Scientist: The target is a phage-like protein from Citrobacter freundii: MPELLRELKWSPDGCIVESIPAGVYSDGELPARAEKIATELGIIQFDGGDVHVAAEPTPEPEPPKTKREKTK

The starting antibody Fv, numbered sequentially along each chain, is: VH: EVKLVESGGGLVQPGGSRKLSCAASGFTLNDYFMAWVRQAPGKGPEWVAFILADIPVAYYADTVTGRFTISRENAKNTLYLEMSSLRSEDTAMYYCARLGLEPDDIRVFLYWGQGTSVTVSS VL: DVVMTQTPLSLPVSLGDQASISCRSSQSLLDRDGDNLLHWYLQKPGQSPKLLIYKASNRFSGVPDRFSGSGSGTDFTLKISRVEAEDLGVYFCSQGLRLPRTFGGGTKLEIK

Modelled complex:
Amino acid sequence: MPELLRELKWSPDGCIVESIPAGVYSDGELPARAEKIATELGIIQFDGGDVHVAAEPTPEPEPPKTKREKTK
Amino acid sequence: EVKLVESGGGLVQPGGSRKLSCAASGFTLNDYFMAWVRQAPGKGPEWVAFILADIPVAYYADTVTGRFTISRENAKNTLYLEMSSLRSEDTAMYYCARLGLEPDDIRVFLYWGQGTSVTVSS
Amino acid sequence: DVVMTQTPLSLPVSLGDQASISCRSSQSLLDRDGDNLLHWYLQKPGQSPKLLIYKASNRFSGVPDRFSGSGSGTDFTLKISRVEAEDLGVYFCSQGLRLPRTFGGGTKLEIK
Repeated sequence: MPELLRELKWSPDGCIVESIPAGVYSDGELPARAEKIATELGIIQFDGGDVHVAAEPTPEPEPPKTKREKTK
Repeated sequence: EVKLVESGGGLVQPGGSRKLSCAASGFTLNDYFMAWVRQAPGKGPEWVAFILADIPVAYYADTVTGRFTISRENAKNTLYLEMSSLRSEDTAMYYCARLGLEPDDIRVFLYWGQGTSVTVSS
Repeated sequence: DVVMTQTPLSLPVSLGDQASISCRSSQSLLDRDGDNLLHWYLQKPGQSPKLLIYKASNRFSGVPDRFSGSGSGTDFTLKISRVEAEDLGVYFCSQGLRLPRTFGGGTKLEIK
């Protein structure tokens, strides 16, 4: 379960800046592009320092249908 | 050739203000996360601010939050740092830096300018 | 904040010596992909810092192979196999995993 260590400010559509509060989120709940930005900023961590991640997840800019649609 | 040239430093009294500029060439500034990093005499560098690629979203060190503003002017390919309520502990060489080995990668301070000196003294 | 501690603070050498610089972080720098986000910079007198090693062990373009980085997690080492005059200056380690980005206090490599 990812944890945002501080508020993430980002733009899902390139026009409007949105905030995602600090806190713990379910897997897949955060949009993929937001998760990528948070990871690169260094304000997100994953359970056990990613100990439970067996396969290499590629937080791909694939445009998923739901909360991840603004990737790429 | 990536090049970053800072300017606008100088002597400032405590409580004063200063606006630093960083002229970028060899790349489109808006495509990269950009930073200001400062270095007090005899000390290690200290990160001051990031601005995200493409959007005007910024993050600041706690030591400068509320007093400094990072911004960019895409038409001039120039990054700015507006500093207000300056204190003696803000005395440093100020560098702008382009981050990352690729666009939108902010994990490495890859290219640094030559720096511009800010001295806050009575 | 992630604290970066370098030792030694000053490292006097003769040209041709091997040099070794240590960097310790207050928390692990290992990311989800197995990369250690620890970077080394050299600041020569009167210059800005320049990247030498990224992700603990990767030499940046144009960096001579006498520079090598090693370590993982919280303990990292930069080695210079044969010090040359152009290597003199202050070396900084830095972490790229967490906000704020933080640097060590520096190790000055200087002639005895």

Colleague: All structures and outcomes here are computed predictions, with nothing measured in a lab.

Scientist: What does VL L99→P do?

Colleague: It is predicted to bind far worse. In CDR-L3, leucine rests against target R6 and I43 and forms a backbone-to-backbone hydrogen bond with target G42. The variant has no reliable pose to inspect, but proline lacks an amide hydrogen and restricts the backbone, so it may disrupt that pairing. The starting design remains the template.

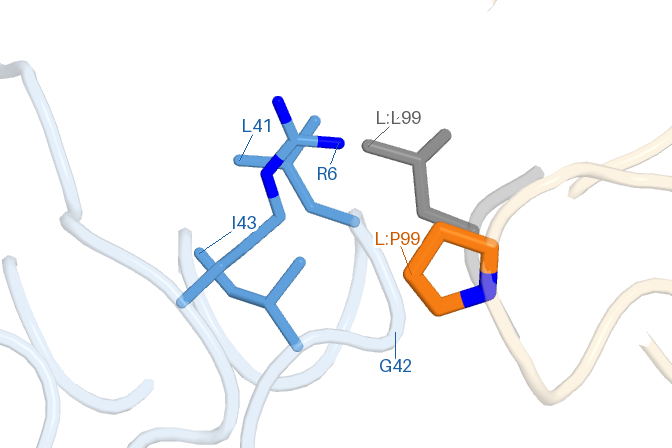
VL L99→P is laid onto the earlier pose, with the old side chain gray, the new one orange, and target R6, L41, G42 and I43 blue. Dashes in these pictures mark polar contacts in a single prediction; the description keeps to bonds found in a majority of the models.

Scientist: And VH D105→S + VL R98→E + VL L99→D?

Colleague: Predicted binding is far worse, so the template stays. VH D105, in CDR-H3, only grazes target E40, while VL R98 hydrogen-bonds to the backbone of target I44, beside the VL L99 contacts. The variant cannot be placed with confidence. Trading a hydrogen-bond donor and a hydrophobic side chain for two acids plausibly spoils CDR-L3, though no single mutation can be blamed.

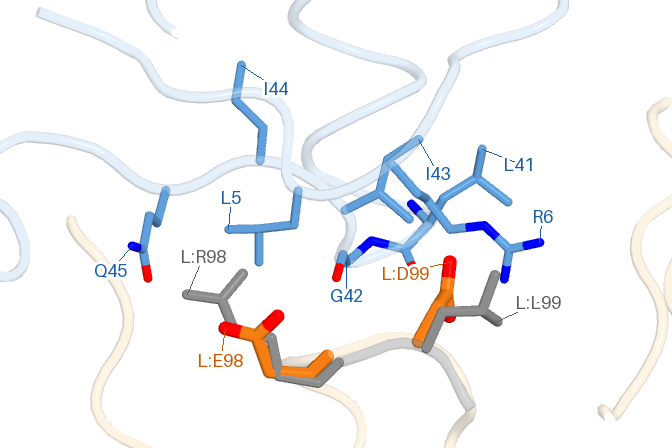
VL R98→E + VL L99→D are laid onto the earlier pose near target R6, G42, I43 and I44.

Scientist: What about VH F33→W?

Colleague: This variant is predicted to bind better and becomes the template. The CDR-H1 phenylalanine makes no lasting contact, whereas tryptophan lies against I37, E40 and L41 on a target helix. The larger ring seems to bridge a gap, outweighing the loss of VH I106's contact with target L41.

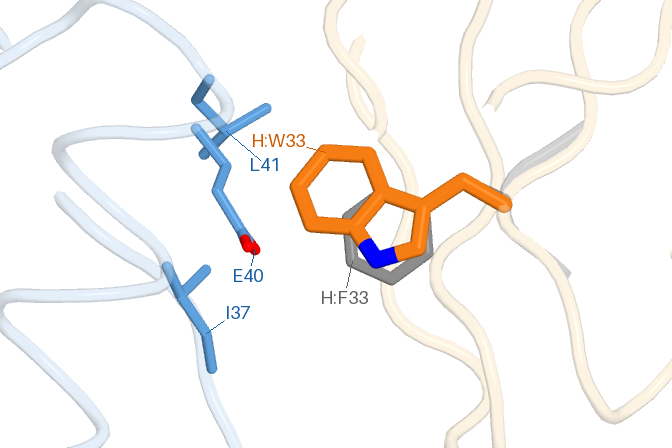
VH F33→W is shown with target I37, E40 and L41.

Scientist: How does VH D54→V fare?

Colleague: It is predicted to bind about as well, and is not kept. The CDR-H2 aspartate forms a salt bridge with target K70; valine has no stable partner, and the pose shifts. That salt bridge, near the target's C-terminus, apparently contributes little.

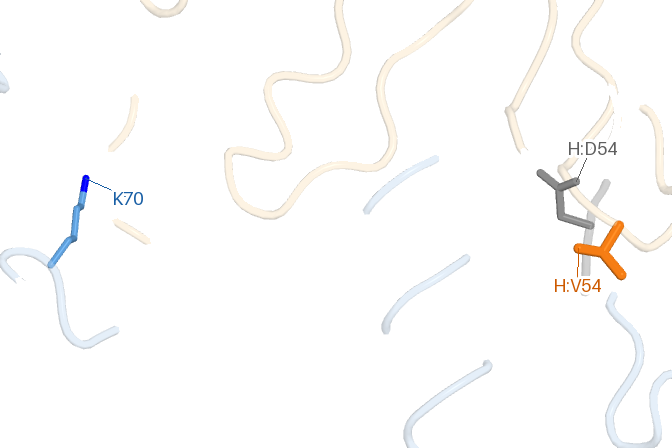
VH D54→V is shown with target K70.

Scientist: And VL R32→G, in CDR-L1?

Colleague: Predicted binding hardly changes, and the template keeps arginine. It sits against target F46, whereas glycine just brushes target H52 in an altered pose. The arginine contact looks dispensable, unless the rearrangement compensates for it.

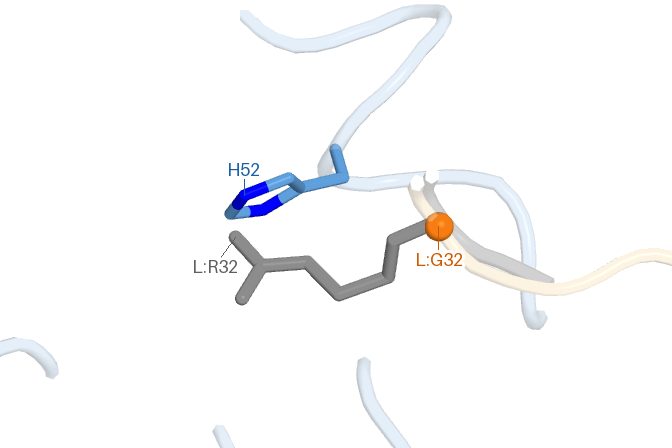
VL R32→G is shown near target H52, with the old binder laid onto the new pose.

Scientist: What happens with VH V57→H?

Colleague: The variant is predicted to bind worse, so valine stays. Both residues touch target K9 and V17, but with histidine the binder moves, and two CDR-H2 neighbours lose contacts with target K9: the backbone hydrogen bond from VH A58 and the packing from VH Y59. The bulkier, more polar ring may keep this segment from lying close along the target strand.

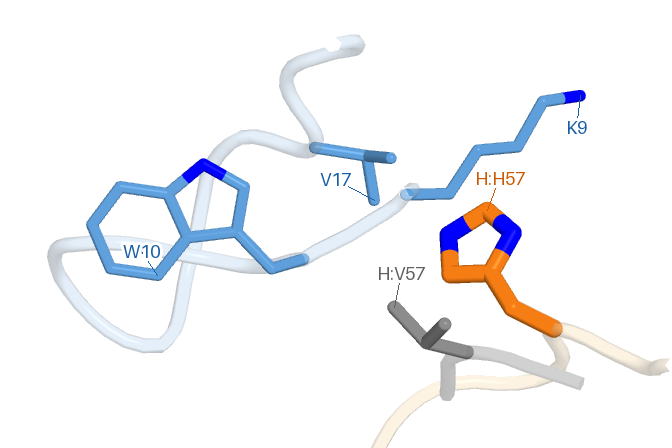
VH V57→H is shown with target K9, W10 and V17.

Scientist: What about VL R101→F?

Colleague: That one is predicted to bind far worse and is dropped. This CDR-L3 arginine hydrogen-bonds to the backbone of target E40 and L41, at the end of a helix, where carbonyl oxygens are typically available. Phenylalanine touches target L41 in a shifted pose but has no side-chain donor. Hydrophobic contact apparently cannot replace those bonds.

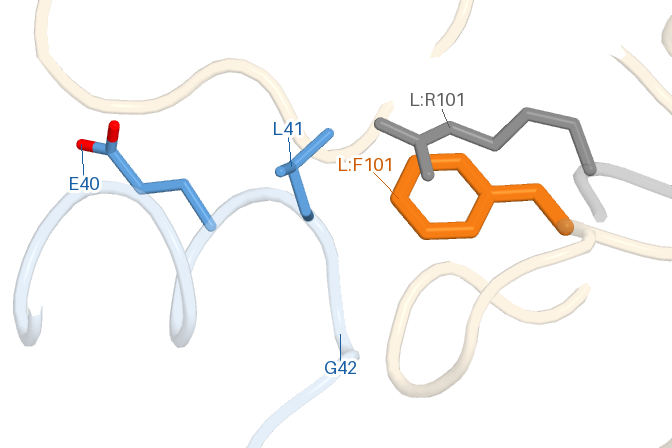
VL R101→F is shown with target E40, L41 and G42.

Scientist: And VH F50→I?

Colleague: Binding is predicted to be much the same, leaving the template unchanged. The CDR-H2 phenylalanine only skims target L41, and isoleucine makes no consistent contact. The pose adjusts and VL L99 leaves target R6, which suggests that neither contact is crucial.

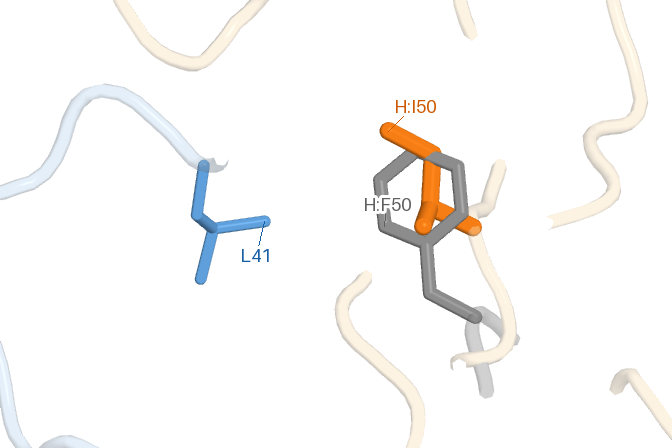
VH F50→I is shown with target L41.

Scientist: What does VH I106→P do in CDR-H3?

Colleague: It is predicted to bind better and joins VH W33 in the template. Proline meets target E40 just as isoleucine does, so the differences lie elsewhere. VL R98 gains a hydrogen bond to the backbone of target G42, and VL L99 gains a backbone-to-backbone bond with target L41, although VH W33 loses target I37. Proline may shape CDR-H3 so that the neighbouring CDR-L3 seats more closely.

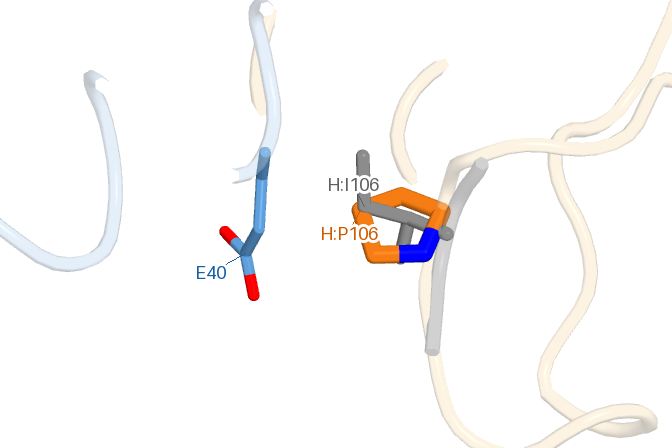
VH I106→P is shown with target E40.

Scientist: How about VH D54→G + VH L110→A + VL L97→W?

Colleague: Together they give a variant predicted to bind better, and all three enter the template. Their own contacts do not explain why. Neither VH position, in CDR-H2 and CDR-H3, holds the target before or after, and VL position 97 only grazes target G42 either way. Nearby in CDR-L3, VL R98 gains packing against target L5, and VL L99 against target L41. The effect may be indirect, and cannot be assigned to one mutation.

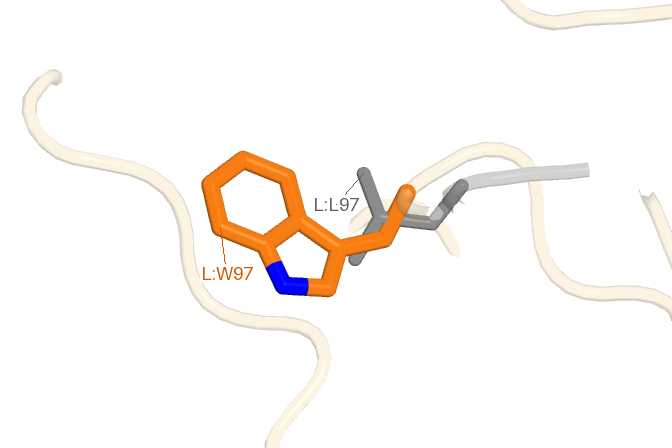
VL L97→W is shown with no target residue close enough to draw.

Scientist: What about VH I55→K?

Colleague: With lysine, the Fv is predicted to bind worse, so isoleucine stays. Both contact target S11 from CDR-H2, which leaves the loss unexplained. One possibility is that a positive charge is unwelcome with target R33 in the vicinity.

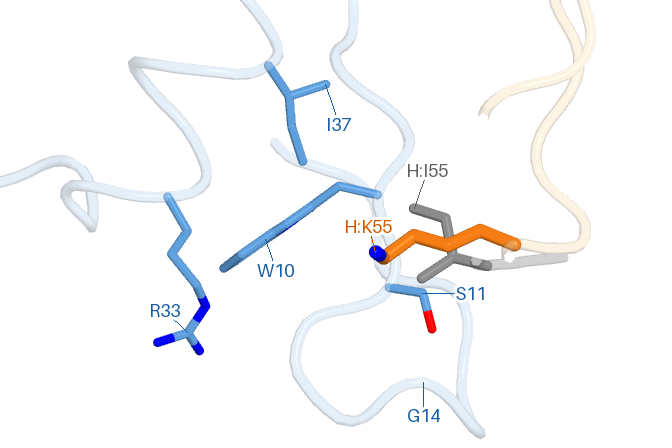
VH I55→K is shown with target W10, S11, G14, R33 and I37.

Scientist: And VH Y59→I?

Colleague: Worse binding is predicted, and the template keeps tyrosine. It hydrogen-bonds to the backbone of target K9 and lies against target K9 and L41. Isoleucine retains only the L41 contact. Also gone are the VH A58 bond to target K9 and the packing of VL R98 and L99 against target L5 and L41. Tyrosine's reach and hydroxyl seem to tie the target's strand and helix to the binder at once.

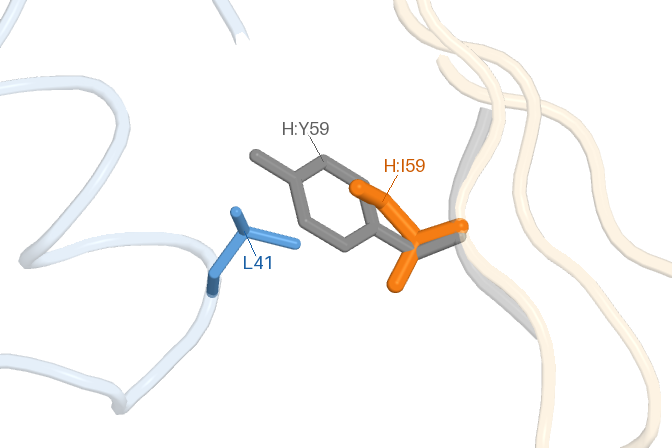
VH Y59→I is shown near target L41, with the old binder laid onto the new pose.

Scientist: What comes of VH I55→Q + VL R98→S + VL R101→G?

Colleague: This combination is predicted to bind far worse and is set aside. VL R98 gives up target L5 and its bonds to the G42 and I44 backbone, with serine bonding to the target L41 backbone instead. Glycine loses the VL R101 bonds to target E40 and L41. As the pose changes, VL L99 parts from target R6, G42 and I43. The glutamine adds a bond to the target S11 backbone, and VH W33, F50 and L52 gain helix contacts, but these apparently cannot offset the CDR-L3 losses. Each mutation's share is unknown.

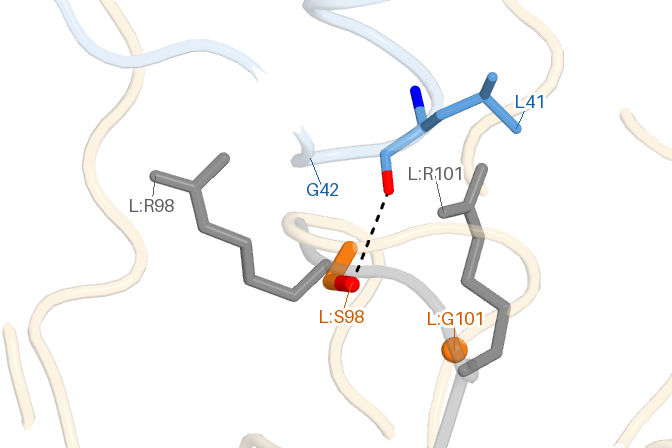
VL R98→S + VL R101→G are shown near target L41 and G42, with the old binder laid onto the new pose.

Scientist: How does VH I55→P fare?

Colleague: It is predicted to bind about equally well, and is not adopted. Proline keeps the contact with target S11 and adds target G14, with no clear benefit. Given the lysine result, this position may tolerate a compact nonpolar residue more readily than a long charged one.

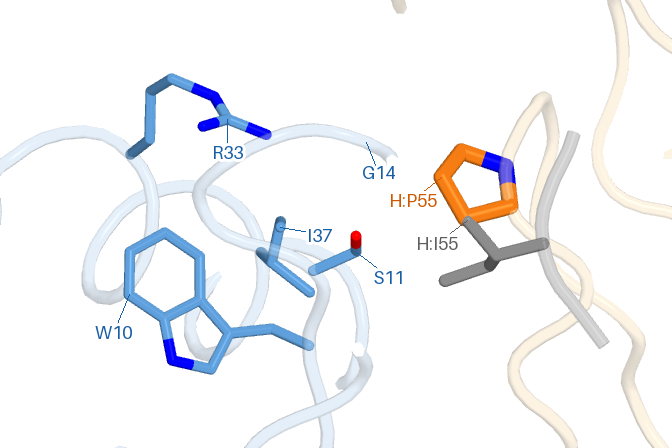
VH I55→P is shown with target W10, S11, G14, R33 and I37.

Scientist: And VH L52→F + VH A58→M + VL L99→S?

Colleague: The variant is predicted to bind far worse, so the template stands. In CDR-H2, phenylalanine turns a glancing contact with target I37 and L41 into firmer packing, and methionine preserves the backbone bond to target K9. Serine keeps the VL L99 backbone bond to target G42, but loses the one to target L41 and the packing against target R6, L41 and I43. VL R98 also leaves target L5. Losing VL L99 is the likeliest cause, though it is not isolated here.

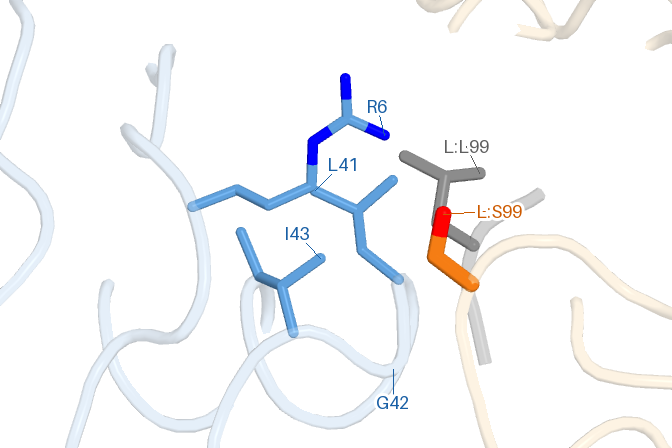
VL L99→S is shown with target R6, L41, G42 and I43.

Scientist: Which design comes out best overall?

Colleague: The one carrying VH F33→W + VH D54→G + VH I106→P + VH L110→A + VL L97→W, which is predicted to bind far better than the start, with a confidently modelled interface: VH: EVKLVESGGGLVQPGGSRKLSCAASGFTLNDYWMAWVRQAPGKGPEWVAFILAGIPVAYYADTVTGRFTISRENAKNTLYLEMSSLRSEDTAMYYCARLGLEPDDPRVFAYWGQGTSVTVSS VL: DVVMTQTPLSLPVSLGDQASISCRSSQSLLDRDGDNLLHWYLQKPGQSPKLLIYKASNRFSGVPDRFSGSGSGTDFTLKISRVEAEDLGVYFCSQGWRLPRTFGGGTKLEIK

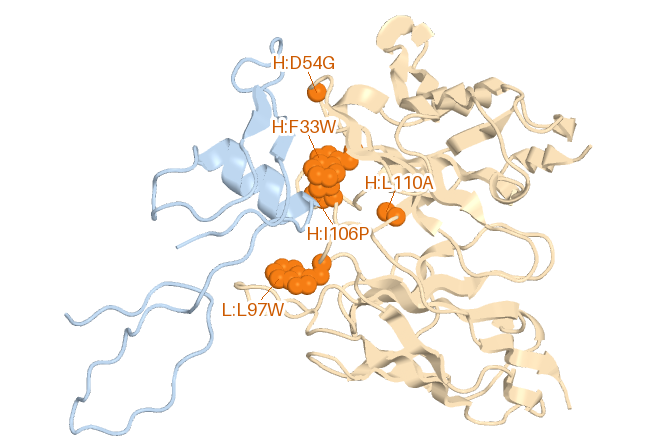
The final complex is shown with the target pale blue, the binder pale orange, and side chains that differ from the start as orange spheres.

Scientist: So what does this target want from a binder?

Colleague: The predictions favor hydrogen bonds to the target backbone from E40 to I44, supported by hydrophobic packing around target L41. CDR-L3 supplies much of this, with arginine donors at VL 98 and 101 and leucine at VL 99, although VL R98 is only changed alongside other mutations. At target K9, they favor a compact VH V57, the backbone bond from VH A58, and the ring and hydroxyl of VH Y59. Against the helix, they favor a large aromatic at VH 33 and proline at VH 106.

VH 50, VH 54 and VL 32 appear more forgiving. The changes to avoid, by these predictions, are removing CDR-L3's arginine donors, putting proline or probably a small polar residue at VL 99, histidine at VH 57, lysine at VH 55, or isoleucine at VH 59. Extra packing elsewhere is not expected to rescue a weakened hold on the target backbone.